Interviewer: The target is a PLAT domain-containing protein from Spirurina: MVKSPYFGLGIIDCAYSVVVRTSNKENAGTTANIFVQLTDVEGMQTDKVRLKCSISHRKKFQRGHSDLFLLIEQNPLSKLKSLEVWHEKKGDCKPWLLHSVYIIEHMHHILYQFPCHKWLGDDPDDLVIFSFAKKIMLLRHKNQKD

The starting antibody Fv, numbered sequentially along its heavy (HC) and light (LC) chains, is: VH: QVQLQQSGPGLVKPSGTLSLTCAVSGAPVIGRHDWSWVRQSPGRGLEWIGGIDYDGSIYYSPSLKSRVTMSVDQPKNQFSLHLTSVTAADTAVYYCARATSPGLYWGQGTLVTVSS VL: DIQLTQSPSSLSVSVGDRVTITCRASQAVGVLIAWYQQKPGKAPKLLLYAASRRQSGVPSRFSGSGSGTDFTLTISSLQPEDFATYYCQHNDDYAFFGGGTKVEIK

Backbone model:
């Protein structure tokens, strides 16, 4: 199945978006390749998607920035189970201080928040793994059930 | 290459204090990496004691919190474990480790025996 | 607290055998299970993480599966160097370990 890659045509046909916040700390940013992969409860996965084109900022992964990425050409999964985020250590790319990640599930208008506060990129294949079973889930409509 | 070297006495008297030190080489103790202490005994298996985040924040196992303290010595690039009021049940091999999201990378271990 | 129950507690097996070890969590842990190999007198060594991913340098005969509460470590064809004790671990705010499975020569 081919999803529309075009943002700004009035209709965005992608299952997921990722917001990545780099900590507002000295030297937190990176120029390294950053990848994500989602896995569902049945073991189905997205591709290992490189976060290339930030919609929110011209330069990605700068200190204090929140970068929005569309995960285009990814088939919808069943109930999400895990998110992996890693830093590809090539050459002298700087380590990265990841503040938090957000997953937007467009079909159901759900925003998932994953606090992190960890450095990535000091080890080969350095990564962080998030479980959807233990994450704060933010609803787009701010459901005031209280 | 981050390397861990443990030191400390292998024999402690009952009601005394167990004290161990983990020297870190290849990276600073504060600023990048997270650390942990874990012990292993025949009766309890592997048991997490506590952790130190990259920024120096310290967390303890609830079951040991009343008797344990951990600390960082930045000039010596070391972190340490202190367990008070020890009994024979505290006899174990104690490991320091570098903690990562995938898992732990362990030091060599130190057998500590609590005996008169 | 989360309890991890490993079974069996020990195995007596031969080189070439397929070995299966299970780890059951008392509540759902997603895929946040690591597996360690420990040989006598040595520290545990990280083998698998995120339930199924192999650590760098780990042979392909080691595989893992599972999610939620039930997890499995499999050695497809046991080698002489694989006789060891294997532990599962869940890592979150606190670390929790299984009781171990000792794999011995028959």
């Amino acid at each position: 199945m081919v999803k529309s890659p075009y943002f700004g045509l009035g209709i965005i046909d992608c299952a997921y978006s990722v917001v990545v916040r780099t900590s507002n700390k000295e030297n937190a940013g990176t120029t390294a390749n950053i990848f994500v992969q989602l896995t569902d409860v049945e073991g189905m996965q997205t591709d290992k998607v490189r976060l290339k084109c930030s919609i929110s900022h011209r330069k990605k992964f700068q200190r204090g920035h929140s970068d929005l990425f569309l995960l285009i050409e990814q088939n919808p999964l069943s109930k999400l189970k895990s998110l992996e985020v890693w830093h590809e250590k090539k050459g002298d790319c700087k380590p990265w201080l990841l503040h938090s990640v957000y997953i937007i599930e467009h079909m159901h208008h759900i925003l998932y928040q994953f606090p992190c506060h960890k450095w990535l990129g000091d080890d080969p294949d350095d990564l962080v793994i998030f479980s959807f079973a233990k994450k704060i889930m933010l609803l787009r409509h701010k459901n005031q059930k209280d | 290459q981050v390397q861990l070297q443990q030191s400390g006495p292998g024999l402690v008297k009952p009601s005394g204090t167990l004290s161990l030190t983990c020297a870190v080489s290849g990276a600073p103790v504060i600023g990048r990496h997270d650390w942990s202490w874990v012990r292993q005994s025949p009766g309890r298996g592997l048991e997490w004691i506590g952790g130190i985040d990259y920024d120096g924040s310290i967390y303890y196992s609830p079951s040991l919190k009343s008797r344990v303290t951990m600390s960082v010595d930045q000039p010596k690039n070391q972190f340490s474990l202190h367990l008070t009021s020890v009994t024979a049940a505290d006899t174990a091999v104690y490991y320091c480790a570098r903690a990562t999201s995938p898992g732990l990378y362990w030091g060599q271990g130190t057998l500590v025996t609590v005996s008169s | 607290d989360i309890q991890l129950t490993q079974s069996p507690s020990s195995l007596s097996v031969s080189v070439g055998d397929r070995v299966t070890i299970t780890c059951r969590a008392s509540q759902a842990v997603g895929v946040l299970i690591a597996w360690y190999q420990q040989k006598p007198g040595k520290a545990p060594k990280l083998l698998l993480y995120a339930a199924s991913r192999r650590q760098s340098g780990v042979p392909s005969r080691f595989s893992g599966s599972g999610s939620g509460t039930d997890f499995t470590l499999t050695i497809s064809s046991l080698q002489p160097e694989d006789f060891a004790t294997y532990y599962c671990q869940h890592n979150d705010d606190y670390a929790f370990f299984g009781g171990g499975t000792k794999v011995e020569i028959k």

Designer: Every structure and binding effect here is a computed prediction, not a measurement.

Interviewer: HC Ser101, in CDR-H3, rests against target Val128. Would S101N hurt how the antibody sticks?

Designer: No, it should help, actually. The pose shifts and some LC contacts go, but asparagine keeps Val128 and hydrogen-bonds to the target's Asp126 and Trp119 backbone. Its longer reach probably makes the difference. This becomes the reference.

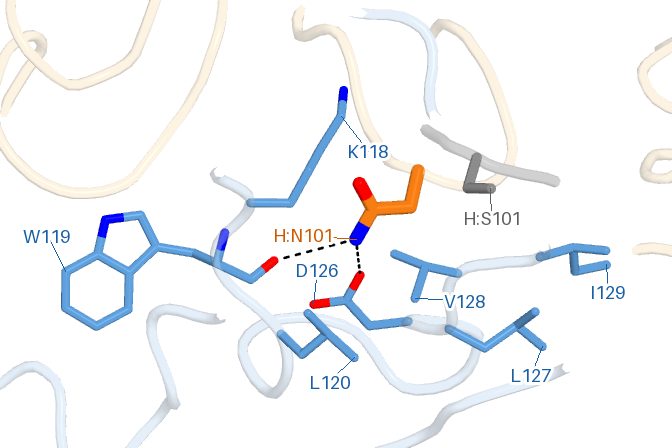
HC S101N near target Trp119, Asp126 and Val128, with the old side chain gray, the new one orange and the target blue. The close-ups each come from a single predicted structure, whose polar contacts are dashed; the description keeps to bonds found in a majority of the models.

Interviewer: HC Arg32, in CDR-H1, lies against target Pro95, Trp119 and Asp122, forming a salt bridge with the last. Does R32I raise, lower or preserve binding?

Designer: It lowers predicted binding sharply, and no reliable pose emerges. Isoleucine presumably lacks both the reach and the charge.

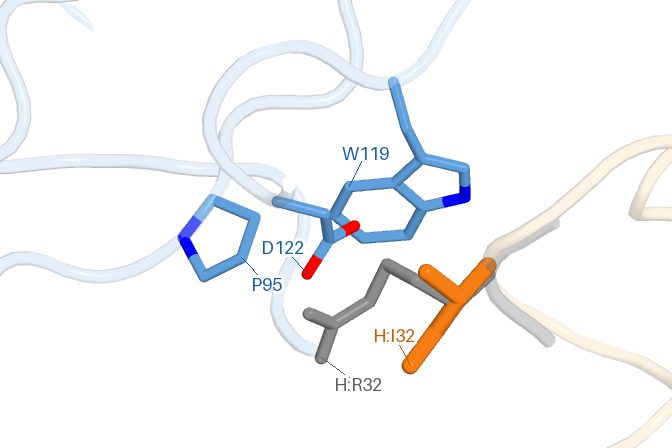
HC R32I, laid onto the reference pose, near target Pro95, Trp119 and Asp122.

Interviewer: Is binding diminished with an aromatic there, in the HC R32Y variant?

Designer: Yes, greatly, in the prediction, and again the placement is uncertain. A ring apparently cannot stand in for the salt bridge.

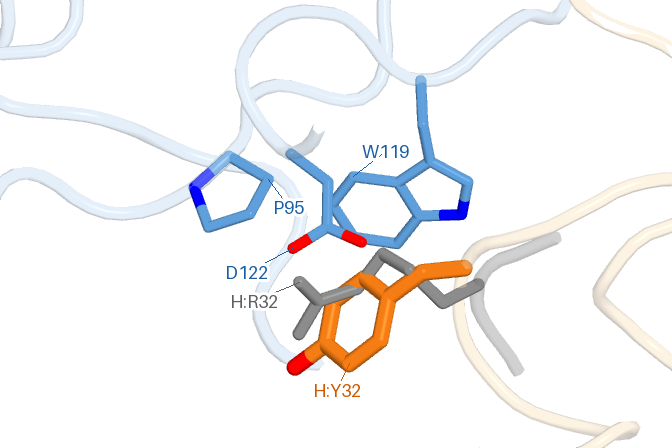
HC R32Y near target Pro95, Trp119 and Asp122.

Interviewer: HC Tyr54, in CDR-H2, touches target Leu97 and Trp119. Is HC R32Y+Y54H worth pursuing?

Designer: No, it's predicted to bind worse. In a shifted pose, HC Tyr32 keeps Pro95 and Trp119 but loses Asp122. HC His54 retains tyrosine's contacts and hydrogen-bonds to Trp119 and the target's His117 backbone, which may explain why the loss is smaller than with R32Y alone.

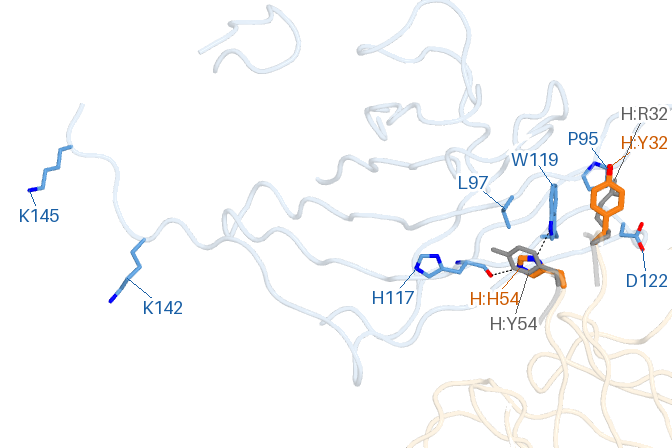
HC R32Y+Y54H near target Pro95, Leu97, His117, Trp119 and Asp122.

Interviewer: HC Asp53, in CDR-H2, only grazes target Lys142 and Lys145. Does HC R32L+D53P hold on as well as the reference?

Designer: No, its predicted hold is far weaker, with no dependable pose. Leucine removes arginine's charge and proline could distort the loop, but their effects can't be separated.

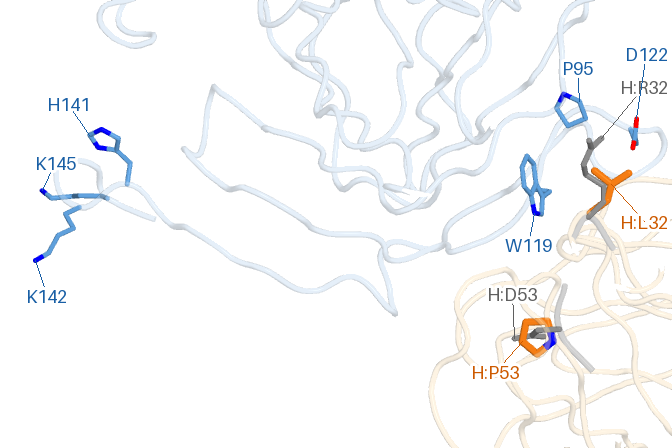
HC R32L+D53P near target Pro95, Trp119, Asp122, Lys142 and Lys145.

Interviewer: LC Ala50, in CDR-L2, sits against target Ile129. Is A50Q likely to strengthen binding?

Designer: No, it probably weakens it severely. The antibody finds no convincing placement, perhaps because a long polar side chain crowds this hydrophobic spot.

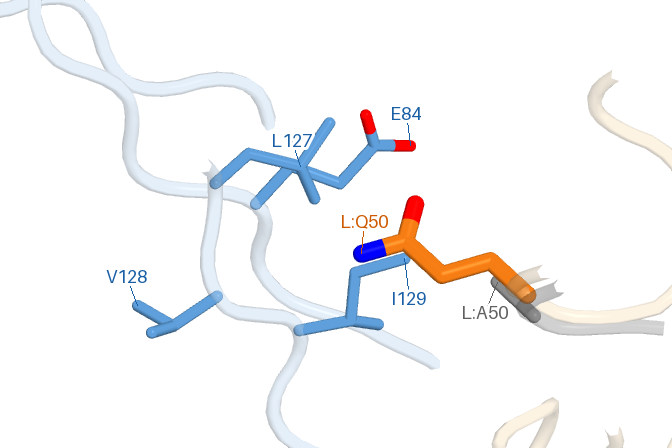
LC A50Q, laid onto the reference pose, near target Glu84, Leu127 and Ile129.

Interviewer: Back to HC Tyr54, against target Leu97 and Trp119. Would Y54Q hurt?

Designer: Yes, it's predicted to hurt. Glutamine touches target Lys118 and hydrogen-bonds to the Trp119 backbone, but gives up the ring's packing. The pose shifts, adding LC contacts while HC Asn101 loses its Trp119 bond. A ring seems to suit this patch better.

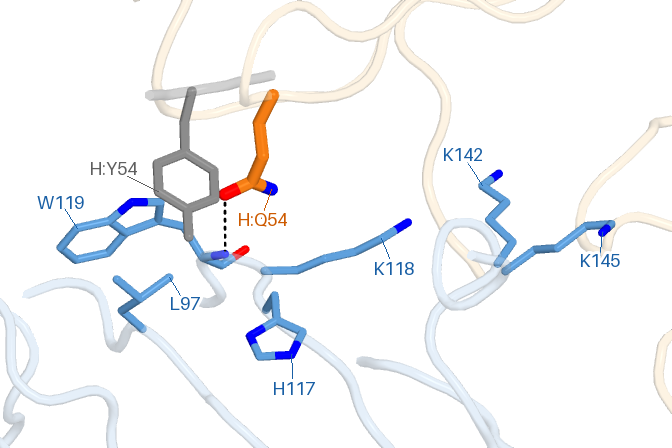
HC Y54Q near target Leu97, His117, Lys118 and Trp119.

Interviewer: LC Arg53, in CDR-L2, forms a salt bridge with target Glu84. What does R53K do to binding?

Designer: It raises it, as modelled. Lysine keeps the bridge and also leans on target Leu127, while LC Leu32, Tyr49 and Ser67 gain contacts. The slimmer side chain may let the LC settle closer. This is the new reference.

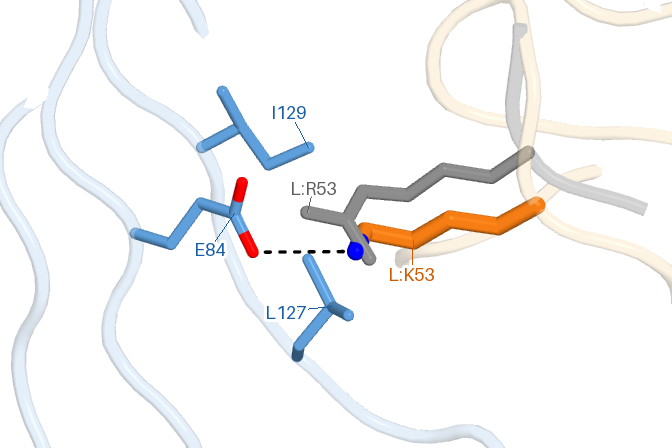
LC R53K near target Glu84, Leu127 and Ile129.

Interviewer: LC Gly30, in CDR-L1, just brushes target Ser131. Is binding diminished in the G30Q variant?

Designer: No, predicted binding is about the same. Glutamine rests on Ser131, while HC Tyr59 loses contact with target His141. Filling the space alone seems to add little, and the reference stays.

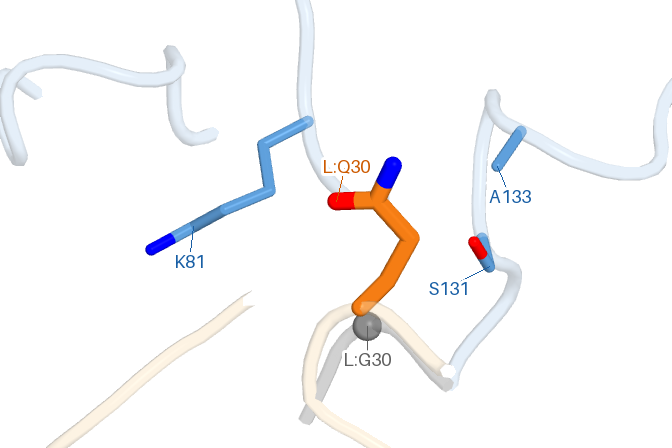
LC G30Q near target Lys81, Ser131 and Ala133.

Interviewer: HC Asn101 hydrogen-bonds to the target's Asp126 and Trp119 backbone. Is N101V worth pursuing?

Designer: No, it's expected to bind much worse, and no pose is trustworthy. Valine's side chain cannot hydrogen-bond, which suggests this site needs a polar partner.

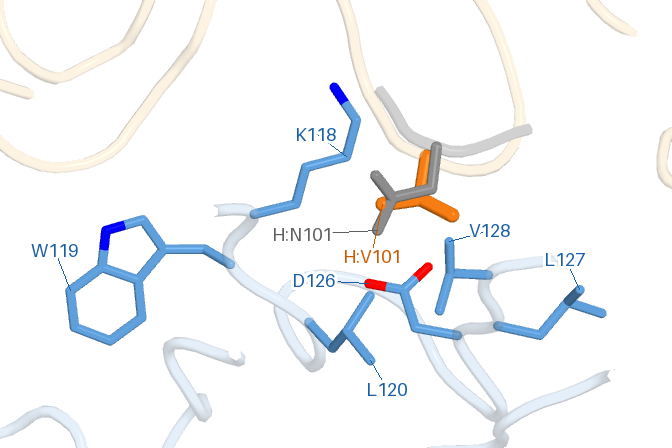
HC N101V near target Trp119, Asp126 and Val128.

Interviewer: LC Lys53 engages target Glu84 and Leu127, while LC Tyr94, in CDR-L3, has no lasting contact. Does LC K53L+Y94I hold on as well?

Designer: No, far less well, by prediction. Leucine touches target Trp86 instead, isoleucine stays out of steady contact, and LC Ser67 leaves target Lys81. The lost salt bridge is a plausible cause, though Y94I could contribute.

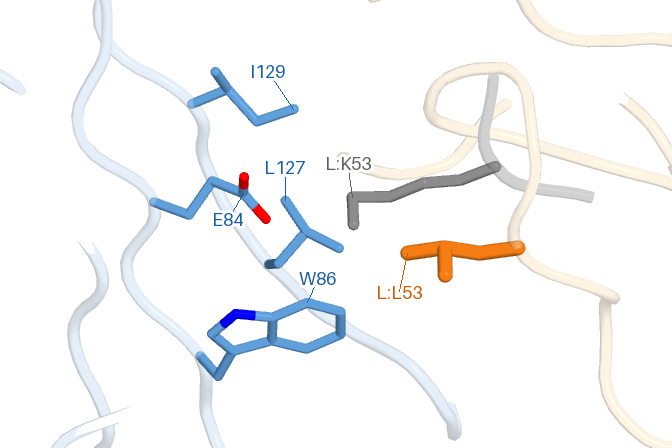
LC K53L near target Glu84, Trp86 and Leu127.

Interviewer: HC Tyr105, in CDR-H3, makes no steady contact, and LC Gly30 skims target Ser131. Is HC Y105I + LC G30N likely to strengthen binding?

Designer: Yes, likely. Asparagine nestles against Ser131 and hydrogen-bonds to it and to the target's Lys81 backbone, although a few contacts elsewhere go, including LC Ala50's. Isoleucine makes no steady contact either. The new bonds may explain the gain, but neither mutation is tested alone. Both enter the reference.

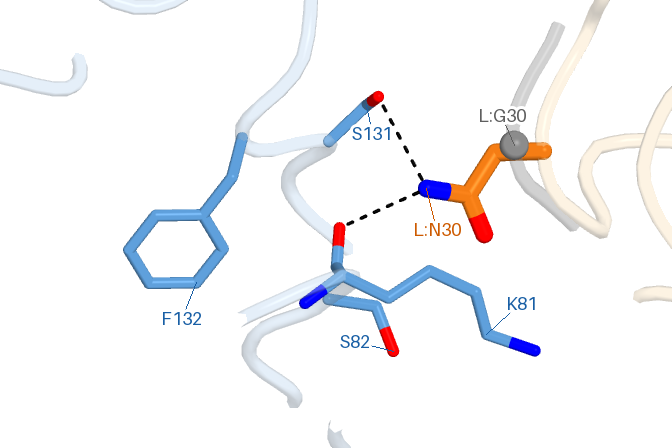
LC G30N near target Lys81, Ser82 and Ser131.

Interviewer: HC Pro102, in CDR-H3, now barely reaches target Asp126. Would P102K hurt?

Designer: No, it should help. Lysine hydrogen-bonds to the target's Pro124 backbone and lies along Leu127, though HC Gly31 loses its backbone bond to target Trp119. A long, positive side chain plausibly suits this acidic loop, even without a salt bridge. It joins the reference.

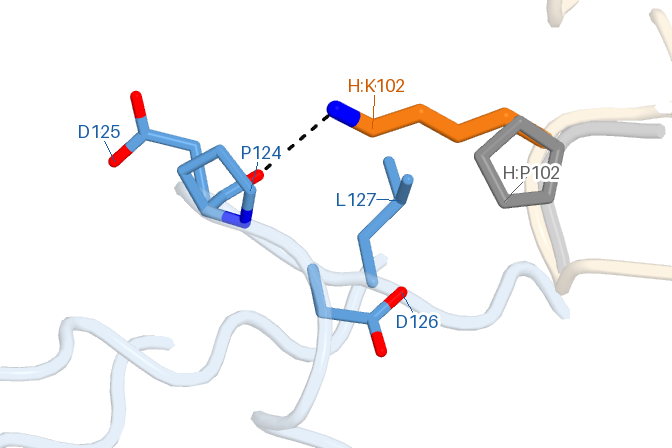
HC P102K near target Pro124, Asp125, Asp126 and Leu127.

Interviewer: HC Gly31, in CDR-H1, now only grazes target Trp119. Does G31S raise, lower or preserve binding?

Designer: It roughly preserves predicted binding. Serine is just as marginal to the interface, so it presumably has little to offer. The reference keeps glycine.

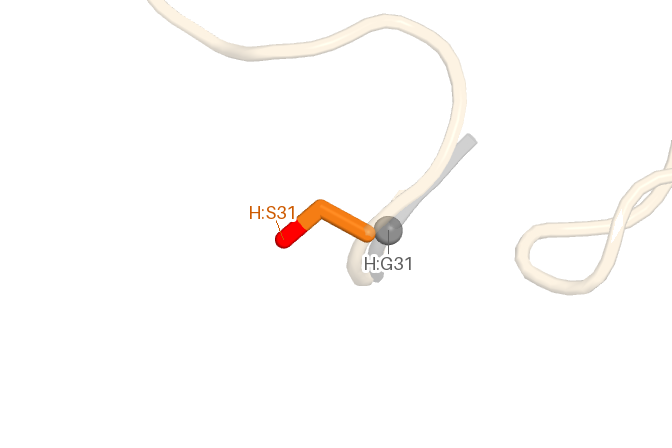
HC G31S, with no target residue close enough to draw.

Interviewer: HC Arg32 still meets target Pro95, Trp119 and Asp122. Is binding diminished in the R32F variant?

Designer: Yes, the predicted drop is large. Phenylalanine keeps Pro95 and Trp119 but not Asp122, and HC Tyr54 loses a hydrogen bond to the target's His117 backbone. HC Arg98 bridges to Asp122 and HC Gly31 regains its Trp119 bond, apparently without compensating.

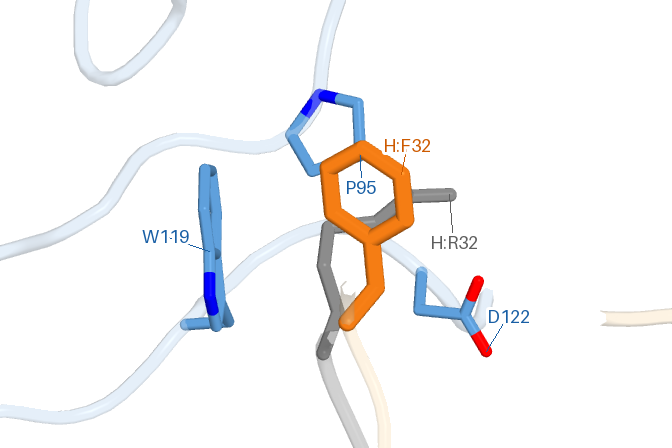
HC R32F near target Pro95, Trp119 and Asp122.

Interviewer: And is HC R32Y worth pursuing on the current reference?

Designer: No, it's modelled to bind worse, though less drastically than before. Tyrosine touches target Pro95 and Trp119 in a shifted pose, where HC Gly31 regains its bond and HC Tyr54 leaves target His117. The missing Asp122 salt bridge is again the likely cost.

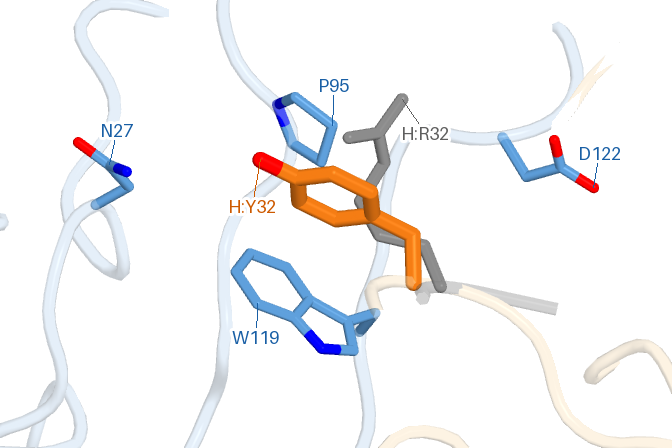
HC R32Y near target Asn27, Pro95, Trp119 and Asp122.

Interviewer: Which design comes out best overall?

Designer: The one carrying HC S101N+P102K+Y105I and LC G30N+R53K. It has a confidently modelled interface and is predicted to bind far better than the start: VH: QVQLQQSGPGLVKPSGTLSLTCAVSGAPVIGRHDWSWVRQSPGRGLEWIGGIDYDGSIYYSPSLKSRVTMSVDQPKNQFSLHLTSVTAADTAVYYCARATNKGLIWGQGTLVTVSS VL: DIQLTQSPSSLSVSVGDRVTITCRASQAVNVLIAWYQQKPGKAPKLLLYAASKRQSGVPSRFSGSGSGTDFTLTISSLQPEDFATYYCQHNDDYAFFGGGTKVEIK

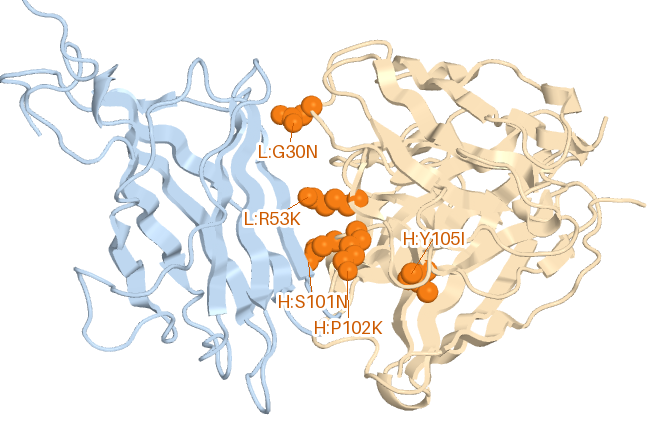
The final complex, with the target pale blue, the antibody pale orange and the changed side chains as orange spheres.

Interviewer: What does this target want from a binder?

Designer: The predictions favor positive charges facing its acidic residues: HC Arg32 at Asp122, HC Arg98 at Asp123, and LC Lys53 at Glu84. They favor asparagine at HC 101, bonding to target Trp119 and Asp126, and lysine at HC 102, reaching the Pro124 backbone. LC Asn30 looks useful at target Lys81 and Ser131, though its gain is shared with HC Y105I.

The target's hydrophobic patches seem to want a ring at HC 54, against Leu97 and Trp119, with LC Tyr49 covering Leu127 and LC Val31 and Leu32 covering Ile129. The predictions argue against uncharged replacements at HC 32, valine at HC 101, glutamine at HC 54 or LC 50 and, less certainly, losing the charge at LC 53.